# An antibody Fv against an ABM domain-containing protein

The antibody covers a mixed surface on an ABM domain-containing protein from a Rhodobiaceae bacterium: an acidic helix beside strands that display aromatic and charged side chains. All structures and binding outcomes here come from computation, and none has been measured.

Target: MSQLVKGERIMAFTFIARMKIHPEKRDTFVEACQELEKATLENEEGCLYYKFYKLRDENSYAVIESFENEELDEAHQQTQHFKDIVPKLMECLDGTYVREFLDPLDS

Starting antibody: VH: EVQLVESGGGLVQPGGSLRLSCAASEFTISDYAMSWVRQAPGKGLEWVSVIRRDGITLYADSVKGRFTISRDNSKNTLYLQMNSLRAEDTGVYYCARIRHYAFDYWGQGTLVTVSS VL: DIQMTQSPSSLSASVGDRVTITCQASQDLYGRANWYQQKPGKAPKLLIFDLVQLQTGVPSRFSASGSGTDFTFTISSLQPEDIATYYCHQIRGFISTFGQGTRLEIK

In silico complex, binder last:
């Protein structure tokens, strides 16, 4: 029998977001991403996955994020580490990033 | 297709009470945060309340202490208990589903009129 | 609370015109702004969510952009059926705020 944590149906909140950066800010961006990855995984119990990736195109990156639910993703955005780190990350972006929300196949 | 159907609106005197219902179909109401939004005649949209998936409730200052949002998962229904009603509570009350940080589906609304 | 200041309050334009509506938030929304259309006597309908994303079934003449606190909604070529009131919206912390609305009329 599949295990249900806390007796609730799990409907993970998941997205991929893609970002282009200014090339001269690459080191600052990568450092901010690594800081955010570490802080999120160490401090947020409801985080299922949180990782930044290089994309094939030059100066292009992605993040994949997954939380147990949308409320925990909202809580993530209210953390001190998000508030401390994300402004530094956003300053590196060349344009806007676009999120693609990914629903579970059984939703 | 997803549907939300509000009911329970009507005419009530100031100080009175009313309970609104919002019946959901084609989705499980406990899988989403759900909200009430109202609109006074000729006016814009005003958020009233939300019940989060985790059961936490939040209210606009204008209704805090007088309104209570709740849900009955066995009936797949959202509720708004409105007490101590005032004339400024008059308007159309919509229920709405929250998905991806937006109200993706709305009911057609139920009219509440608070008048002497 | 986050205030949303929308302008103009009303707008009159001809079929085929480009229409622009703006919204300013009192705090950074980190790209989470939404836009709704409401026709007289009807419920609001989601057009754009998460800053730039079209809801399923929404025509491509509708678009949006922005960053930080400043957001723009555009109809690239106005059609007769676009007569409605348009609202911007934010939902940080699951506490919603709407702009005051823009009533759009056809000349």
């Amino acid at each position: 029998m599949s295990q249900l944590v806390k007796g609730e149906r799990i409907m993970a909140f998941t997205f991929i977001a893609r970002m282009k950066i200014h090339p001269e800010k690459r080191d600052t961006f990568v450092e901010a991403c690594q800081e955010l990855e570490k802080a999120t995984l160490e401090n947020e119990e409801g985080c299922l996955y949180y990782k930044f990736y290089k994309l094939r195109d030059e100066n292009s990156y992605a993040v994949i994020e997954s939380f147990e639910n949308e409320e925990l993703d909202e809580a993530h955005q209210q953390t001190q580490h998000f508030k401390d780190i994300v402004p530094k990350l956003m300053e590196c972006l060349d344009g806007t990033y676009v999120r693609e929300f990914l629903d579970p196949l059984d939703s | 297709e997803v549907q939300l159907v509000e009911s329970g609106g009507g005419l009530v005197q100031p100080g009175g009470s009313l309970r609104l219902s919002c019946a959901a179909s084609e989705f499980t109401i406990s899988d989403y945060a759900m909200s009430w939004v109202r609109q006074a005649p000729g006016k814009g949209l005003e958020w009233v309340s939300v019940i989060r998936r985790d059961g936490i409730t939040l209210y606009a200052d204008s209704v805090k202490g007088r309104f209570t949002i709740s849900r009955d998962n066995s009936k797949n229904t959202l509720y708004l208990q409105m007490n101590s009603l005032r004339a400024e509570d008059t308007g159309v009350y919509y229920c709405a589903r929250i998905r991806h940080y937006a109200f993706d589906y709305w009911g057609q609304g139920t009219l509440v009129t608070v008048s002497s | 609370d986050i205030q949303m200041t929308q302008s103009p309050s009303s707008l009159s334009a001809s079929v085929g015109d480009r229409v622009t509506i703006t919204c300013q938030a009192s705090q950074d929304l980190y790209g989470r702004a939404n836009w709704y259309q409401q026709k007289p006597g009807k419920a609001p309908k989601l057009l754009i969510f998460d800053l730039v994303q079209l809801q399923t079934g929404v025509p491509s003449r509708f678009s949006a952009s922005g960053s930080g606190t400043d957001f723009t909604f555009t109809i690239s070529s106005l059609q007769p059926e676009d007569i409605a009131t348009y609202y911007c919206h934010q939902i940080r912390g699951f506490i919603s705020t709407f702009g005051q609305g823009t009533r759009l009329e056809i000349k």

Numbering is sequential along each chain. Antibody residues are marked VH or VL; unmarked residues belong to the target.

In the starting model, VH Y101 lies against F13 and the helix, with VL F94 nearby. Salt bridges join VH D31 to R9, VH R99 to D103, and VL D50 to R99. Each mutant is built on, and compared with, the best design so far.

## VH Y32→H, VH R53→F and VH D54→L

This combination is predicted to be severely damaging. Originally, VH Y32 in CDR-H1 rests against M11. In CDR-H2, VH R53 hydrogen-bonds to the M11 backbone and, through its own backbone, to E71, which VH D54 grazes. A more hydrophobic loop may suit this polar edge poorly, but the mutant has no reliable binding pose and no single replacement can be blamed.

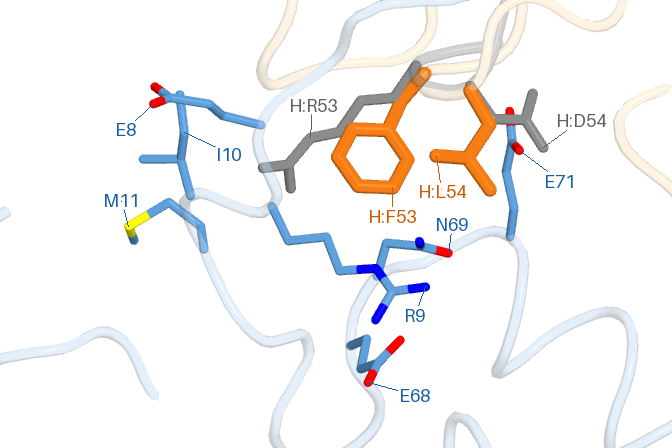
VH R53→F and VH D54→L near M11 and E71, with old side chains gray, new ones orange and target residues blue. These views use one predicted model apiece and draw its polar contacts as dashes; some don't hold up in repeat predictions, and the text doesn't count them.

## VH R53→M, VH I98→R and VL G31→D

These replacements are predicted to be highly damaging together. Methionine lacks the hydrogen-bond donors of the VH R53 side chain. The others add charges where VH I98 (CDR-H3) brushed E70 and VL G31 (CDR-L1) brushed R99. Those charges look complementary, yet no dependable pose emerges, and the cause remains unresolved.

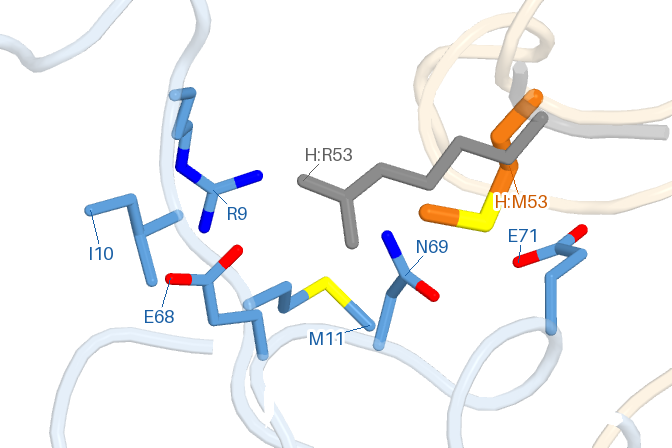
VH R53→M, laid onto the earlier design's pose, near R9, M11 and E71.

## VL Q53→K

Lysine here is predicted to be strongly damaging. The CDR-L2 glutamine hydrogen-bonds to the R99 backbone, whereas the mutant cannot be placed confidently. A longer, positive side chain may fit badly beside that arginine.

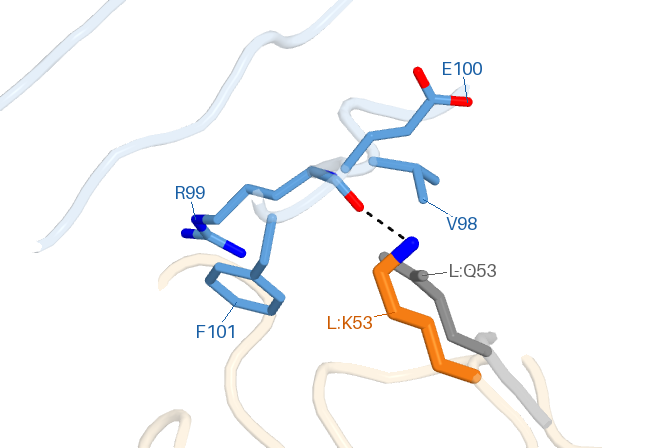
VL Q53→K beside V98, R99, E100 and F101.

## VH H100→L

This CDR-H3 replacement is predicted to be tolerated, leaving binding about unchanged. Leucine loses histidine's hydrogen bond to D103, keeps the backbone bond to E70 and the F101 contact, and also meets F13. Hydrophobic packing may offset the lost bond, although contacts shift elsewhere too. Histidine stays.

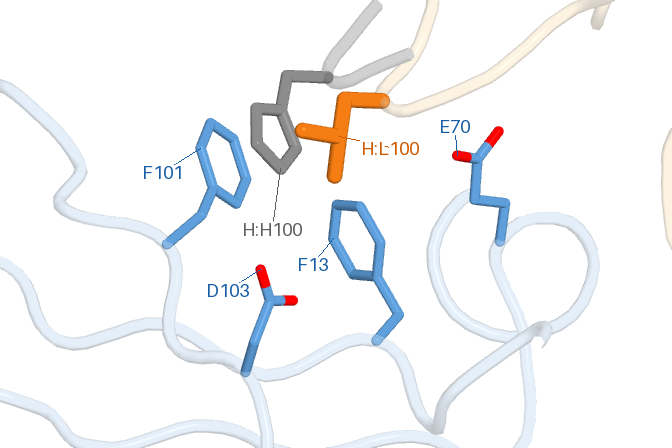
VH H100→L among F13, E70, F101 and D103.

## VH Y101→K, VL G31→R and VL F49→Y

The prediction for this mutant is severely damaging. VH Y101, in CDR-H3, lies against F13, E70 and E74 and hydrogen-bonds to D73, Q77 and the helix backbone; lysine is unlikely to reproduce that fit. The other replacements put positive charge near R99 and add a hydroxyl to the framework ring touching F101. No credible pose results, and any of them could be responsible.

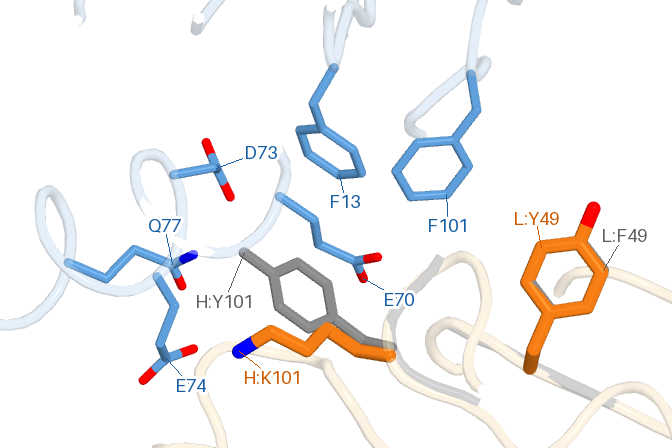
VH Y101→K and VL F49→Y, laid onto the earlier design's pose, near F13, E70, E74 and F101.

## VH Y101→W

Tryptophan is predicted to be highly damaging. It remains aromatic but is bulkier and lacks tyrosine's hydroxyl, and the model finds no convincing pose. The site around D73 and Q77 apparently needs a particular shape and hydrogen-bonding geometry.

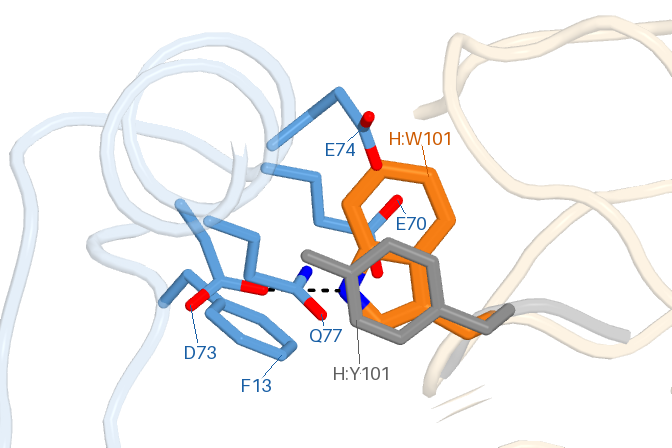
VH Y101→W beside F13, E70, D73, E74 and Q77.

## VL A33→V

This CDR-L1 replacement is predicted to be advantageous, and is carried forward. Neither alanine nor valine consistently touches the target, but nearby VL Y30 gains a backbone hydrogen bond to R99. The larger side chain may help position the loop from behind.

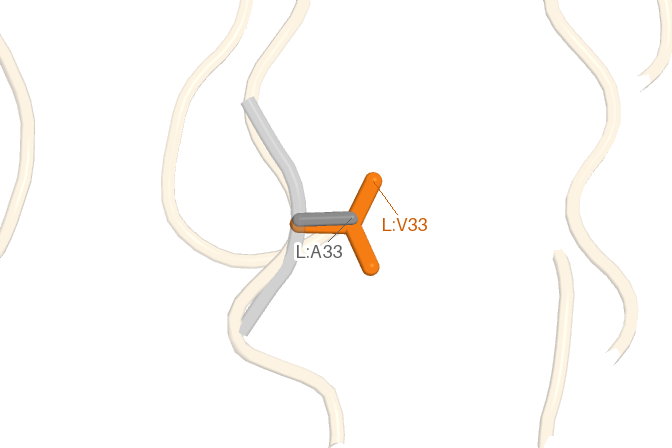
VL A33→V, with no target residue close enough to be drawn.

## VL F94→L

Leucine at this CDR-L3 position is predicted to be strongly damaging. Phenylalanine spreads across E70, E71 and E74, while leucine only skims E71, and the VL Y30 bond to R99 disappears. The smaller side chain probably lacks the reach to cover the helix.

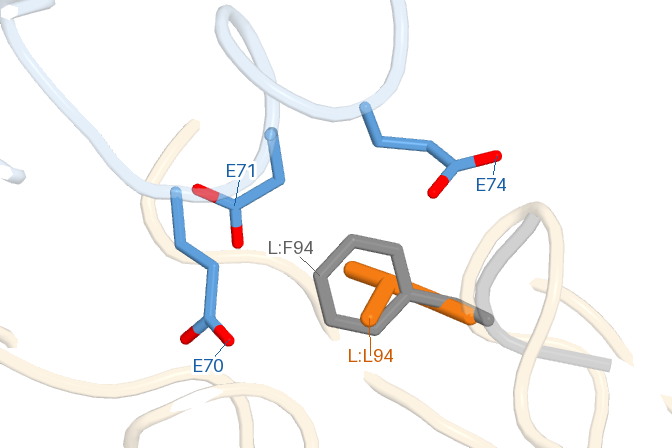
VL F94→L beside E70, E71 and E74.

## VL Q53→N

Asparagine is predicted to be advantageous, and joins VL V33 in the best design so far. It keeps the hydrogen bond to the R99 backbone, while VL Y30 gains contact with M90. Unlike lysine, it preserves a neutral amide, and its shorter length may let the light chain settle more snugly.

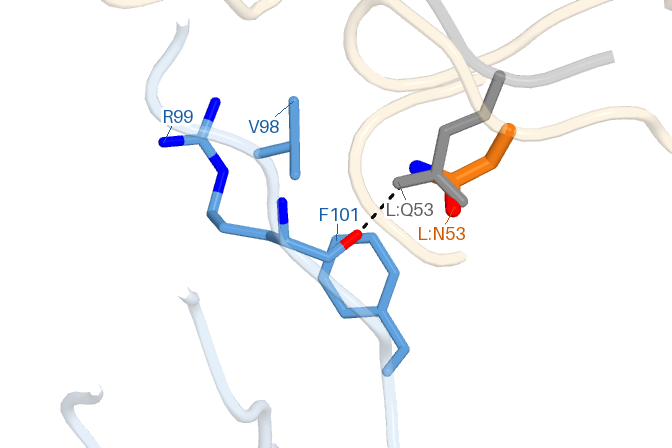
VL Q53→N near V98, R99 and F101.

## VH D31→L

This CDR-H1 replacement is predicted to be tolerated, with no clear gain or loss. Leucine gives up the R9 salt bridge but lies against both R9 and M11, and VH R53 loses some contact with E71. The charge pair seems dispensable when packing takes its place. Aspartate is retained.

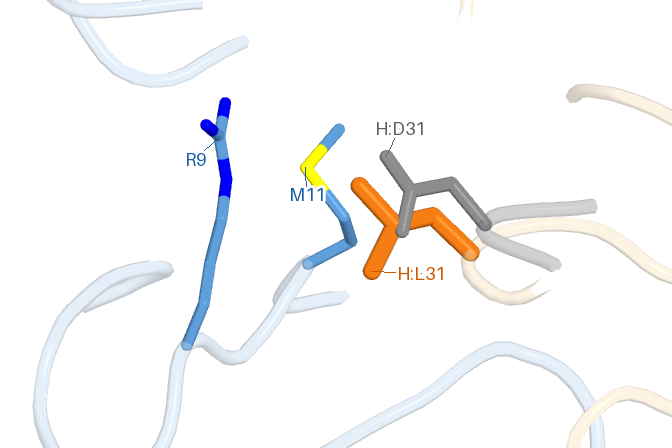
VH D31→L beside R9 and M11.

## VH Y101→V

Valine is predicted to be severely damaging. Tyrosine's hydrogen bonds and close packing give way to glancing contacts with F13, E70, R99 and F101. VH H100 also loses its backbone bond to E70, and VL R32 a salt bridge with D73. An underfilled site seems to unsettle its neighbors.

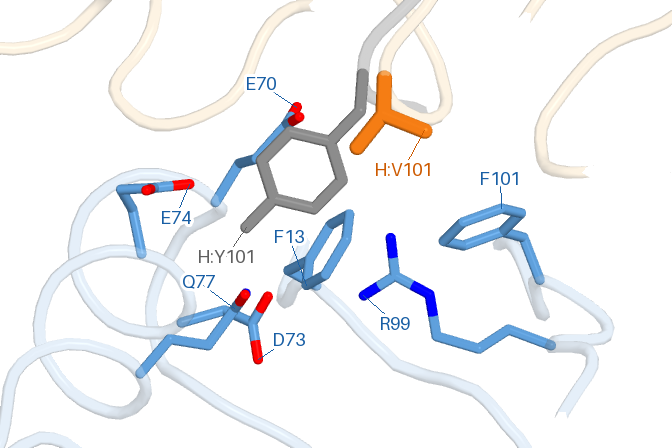
VH Y101→V among F13, E70, D73, Q77, R99 and F101.

## VH Y101→Q

Glutamine, too, is predicted to be highly damaging. It retains packing and a backbone hydrogen bond with E70, but loses tyrosine's contacts with F13, D73, E74 and Q77. Alongside tryptophan and valine, this suggests that the site needs tyrosine's ring and hydroxyl together.

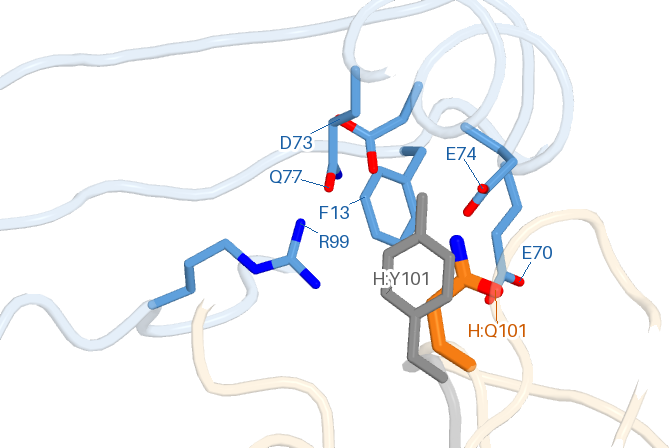
VH Y101→Q near F13, E70, D73, E74 and Q77.

## VH I56→K, VL G31→I and VL F94→R

This combination is predicted to be advantageous, and all three replacements are carried forward. VL R94 still covers E70 and E74, as phenylalanine did and leucine did not, and adds salt bridges with E70 and E71. Reach plus positive charge plausibly suits this acidic helix.

Neither VH K56 in CDR-H2 nor VL I31 touches the target steadily. However, CDR-L1 contacts shift: VL Y30 loses its R99 bond and meets P87, while VL R32 bonds to the Y97 backbone. The gain cannot be assigned to one replacement.

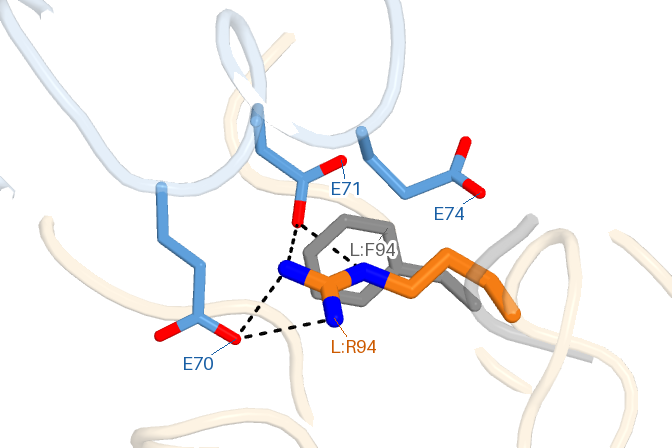
VL F94→R beside E70, E71 and E74.

## VL R32→N

This CDR-L1 replacement is predicted to be strongly damaging. Arginine lies against Y97 and hydrogen-bonds to its backbone; asparagine bonds to Q77 instead. The VL Y30 contact with P87 and the VL G93 backbone bond to E74 also vanish. Arginine's reach apparently outweighs any repulsion from nearby R99.

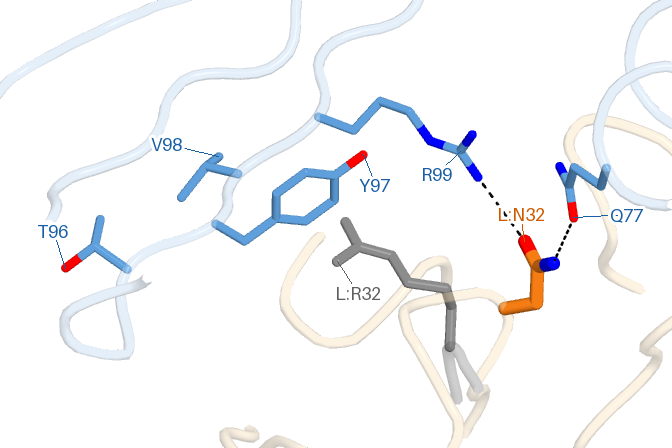
VL R32→N near Q77, Y97 and R99.

## VL L51→R

Arginine at this CDR-L2 position is predicted to be severely damaging. Where leucine only brushes T96 and Y97, it hydrogen-bonds to T96 and the Y97 backbone. Meanwhile, VL R32 loses its hold on Y97, and VL Y30 leaves P87. The new arginine may compete with VL R32, so its added bonds displace more useful contacts.

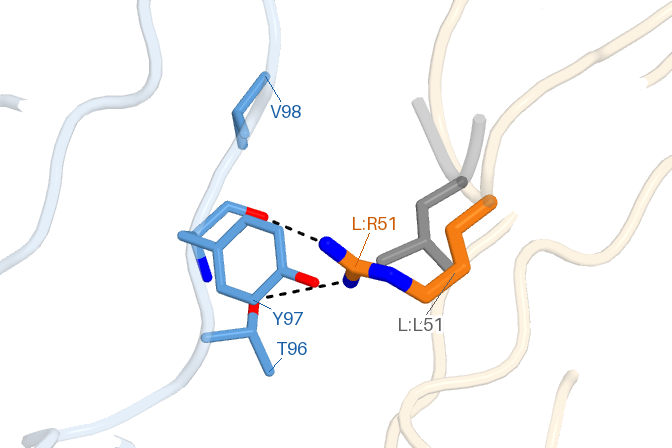
VL L51→R beside T96, Y97 and V98.

## What the target wants from a binder

The best design overall carries VH I56→K with VL G31→I, A33→V, Q53→N and F94→R. It has a confidently modelled interface and is predicted to bind far better than the starting antibody.

Final antibody: VH: EVQLVESGGGLVQPGGSLRLSCAASEFTISDYAMSWVRQAPGKGLEWVSVIRRDGKTLYADSVKGRFTISRDNSKNTLYLQMNSLRAEDTGVYYCARIRHYAFDYWGQGTLVTVSS VL: DIQMTQSPSSLSASVGDRVTITCQASQDLYIRVNWYQQKPGKAPKLLIFDLVNLQTGVPSRFSASGSGTDFTFTISSLQPEDIATYYCHQIRGRISTFGQGTRLEIK

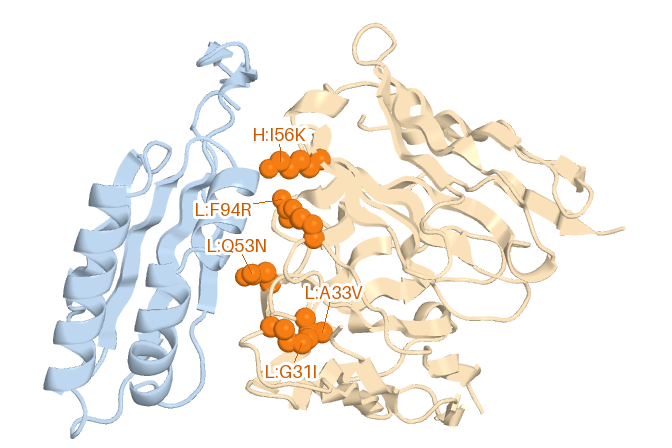
The final complex, with the target pale blue, the antibody pale orange and side chains that differ from the start as orange spheres.

The predictions favor tyrosine at VH 101, between F13 and the acidic helix, and a large side chain at VL 94 across E70, E71 and E74, with arginine in the best combination. They also favor arginine at VL 32 reaching Y97, a short amide at VL 53 for the R99 backbone, and valine at VL 33 behind the interface.

The VH R99 and VL D50 salt bridges persist but are never varied, and VH R53 is replaced only alongside other residues, so their individual importance is uncertain. VH 31 and VH 100 accept leucine without predicted benefit. The predictions argue against replacing VH Y101, shortening VL 32 or VL 94, and introducing positive charge at VL 51 or VL 53.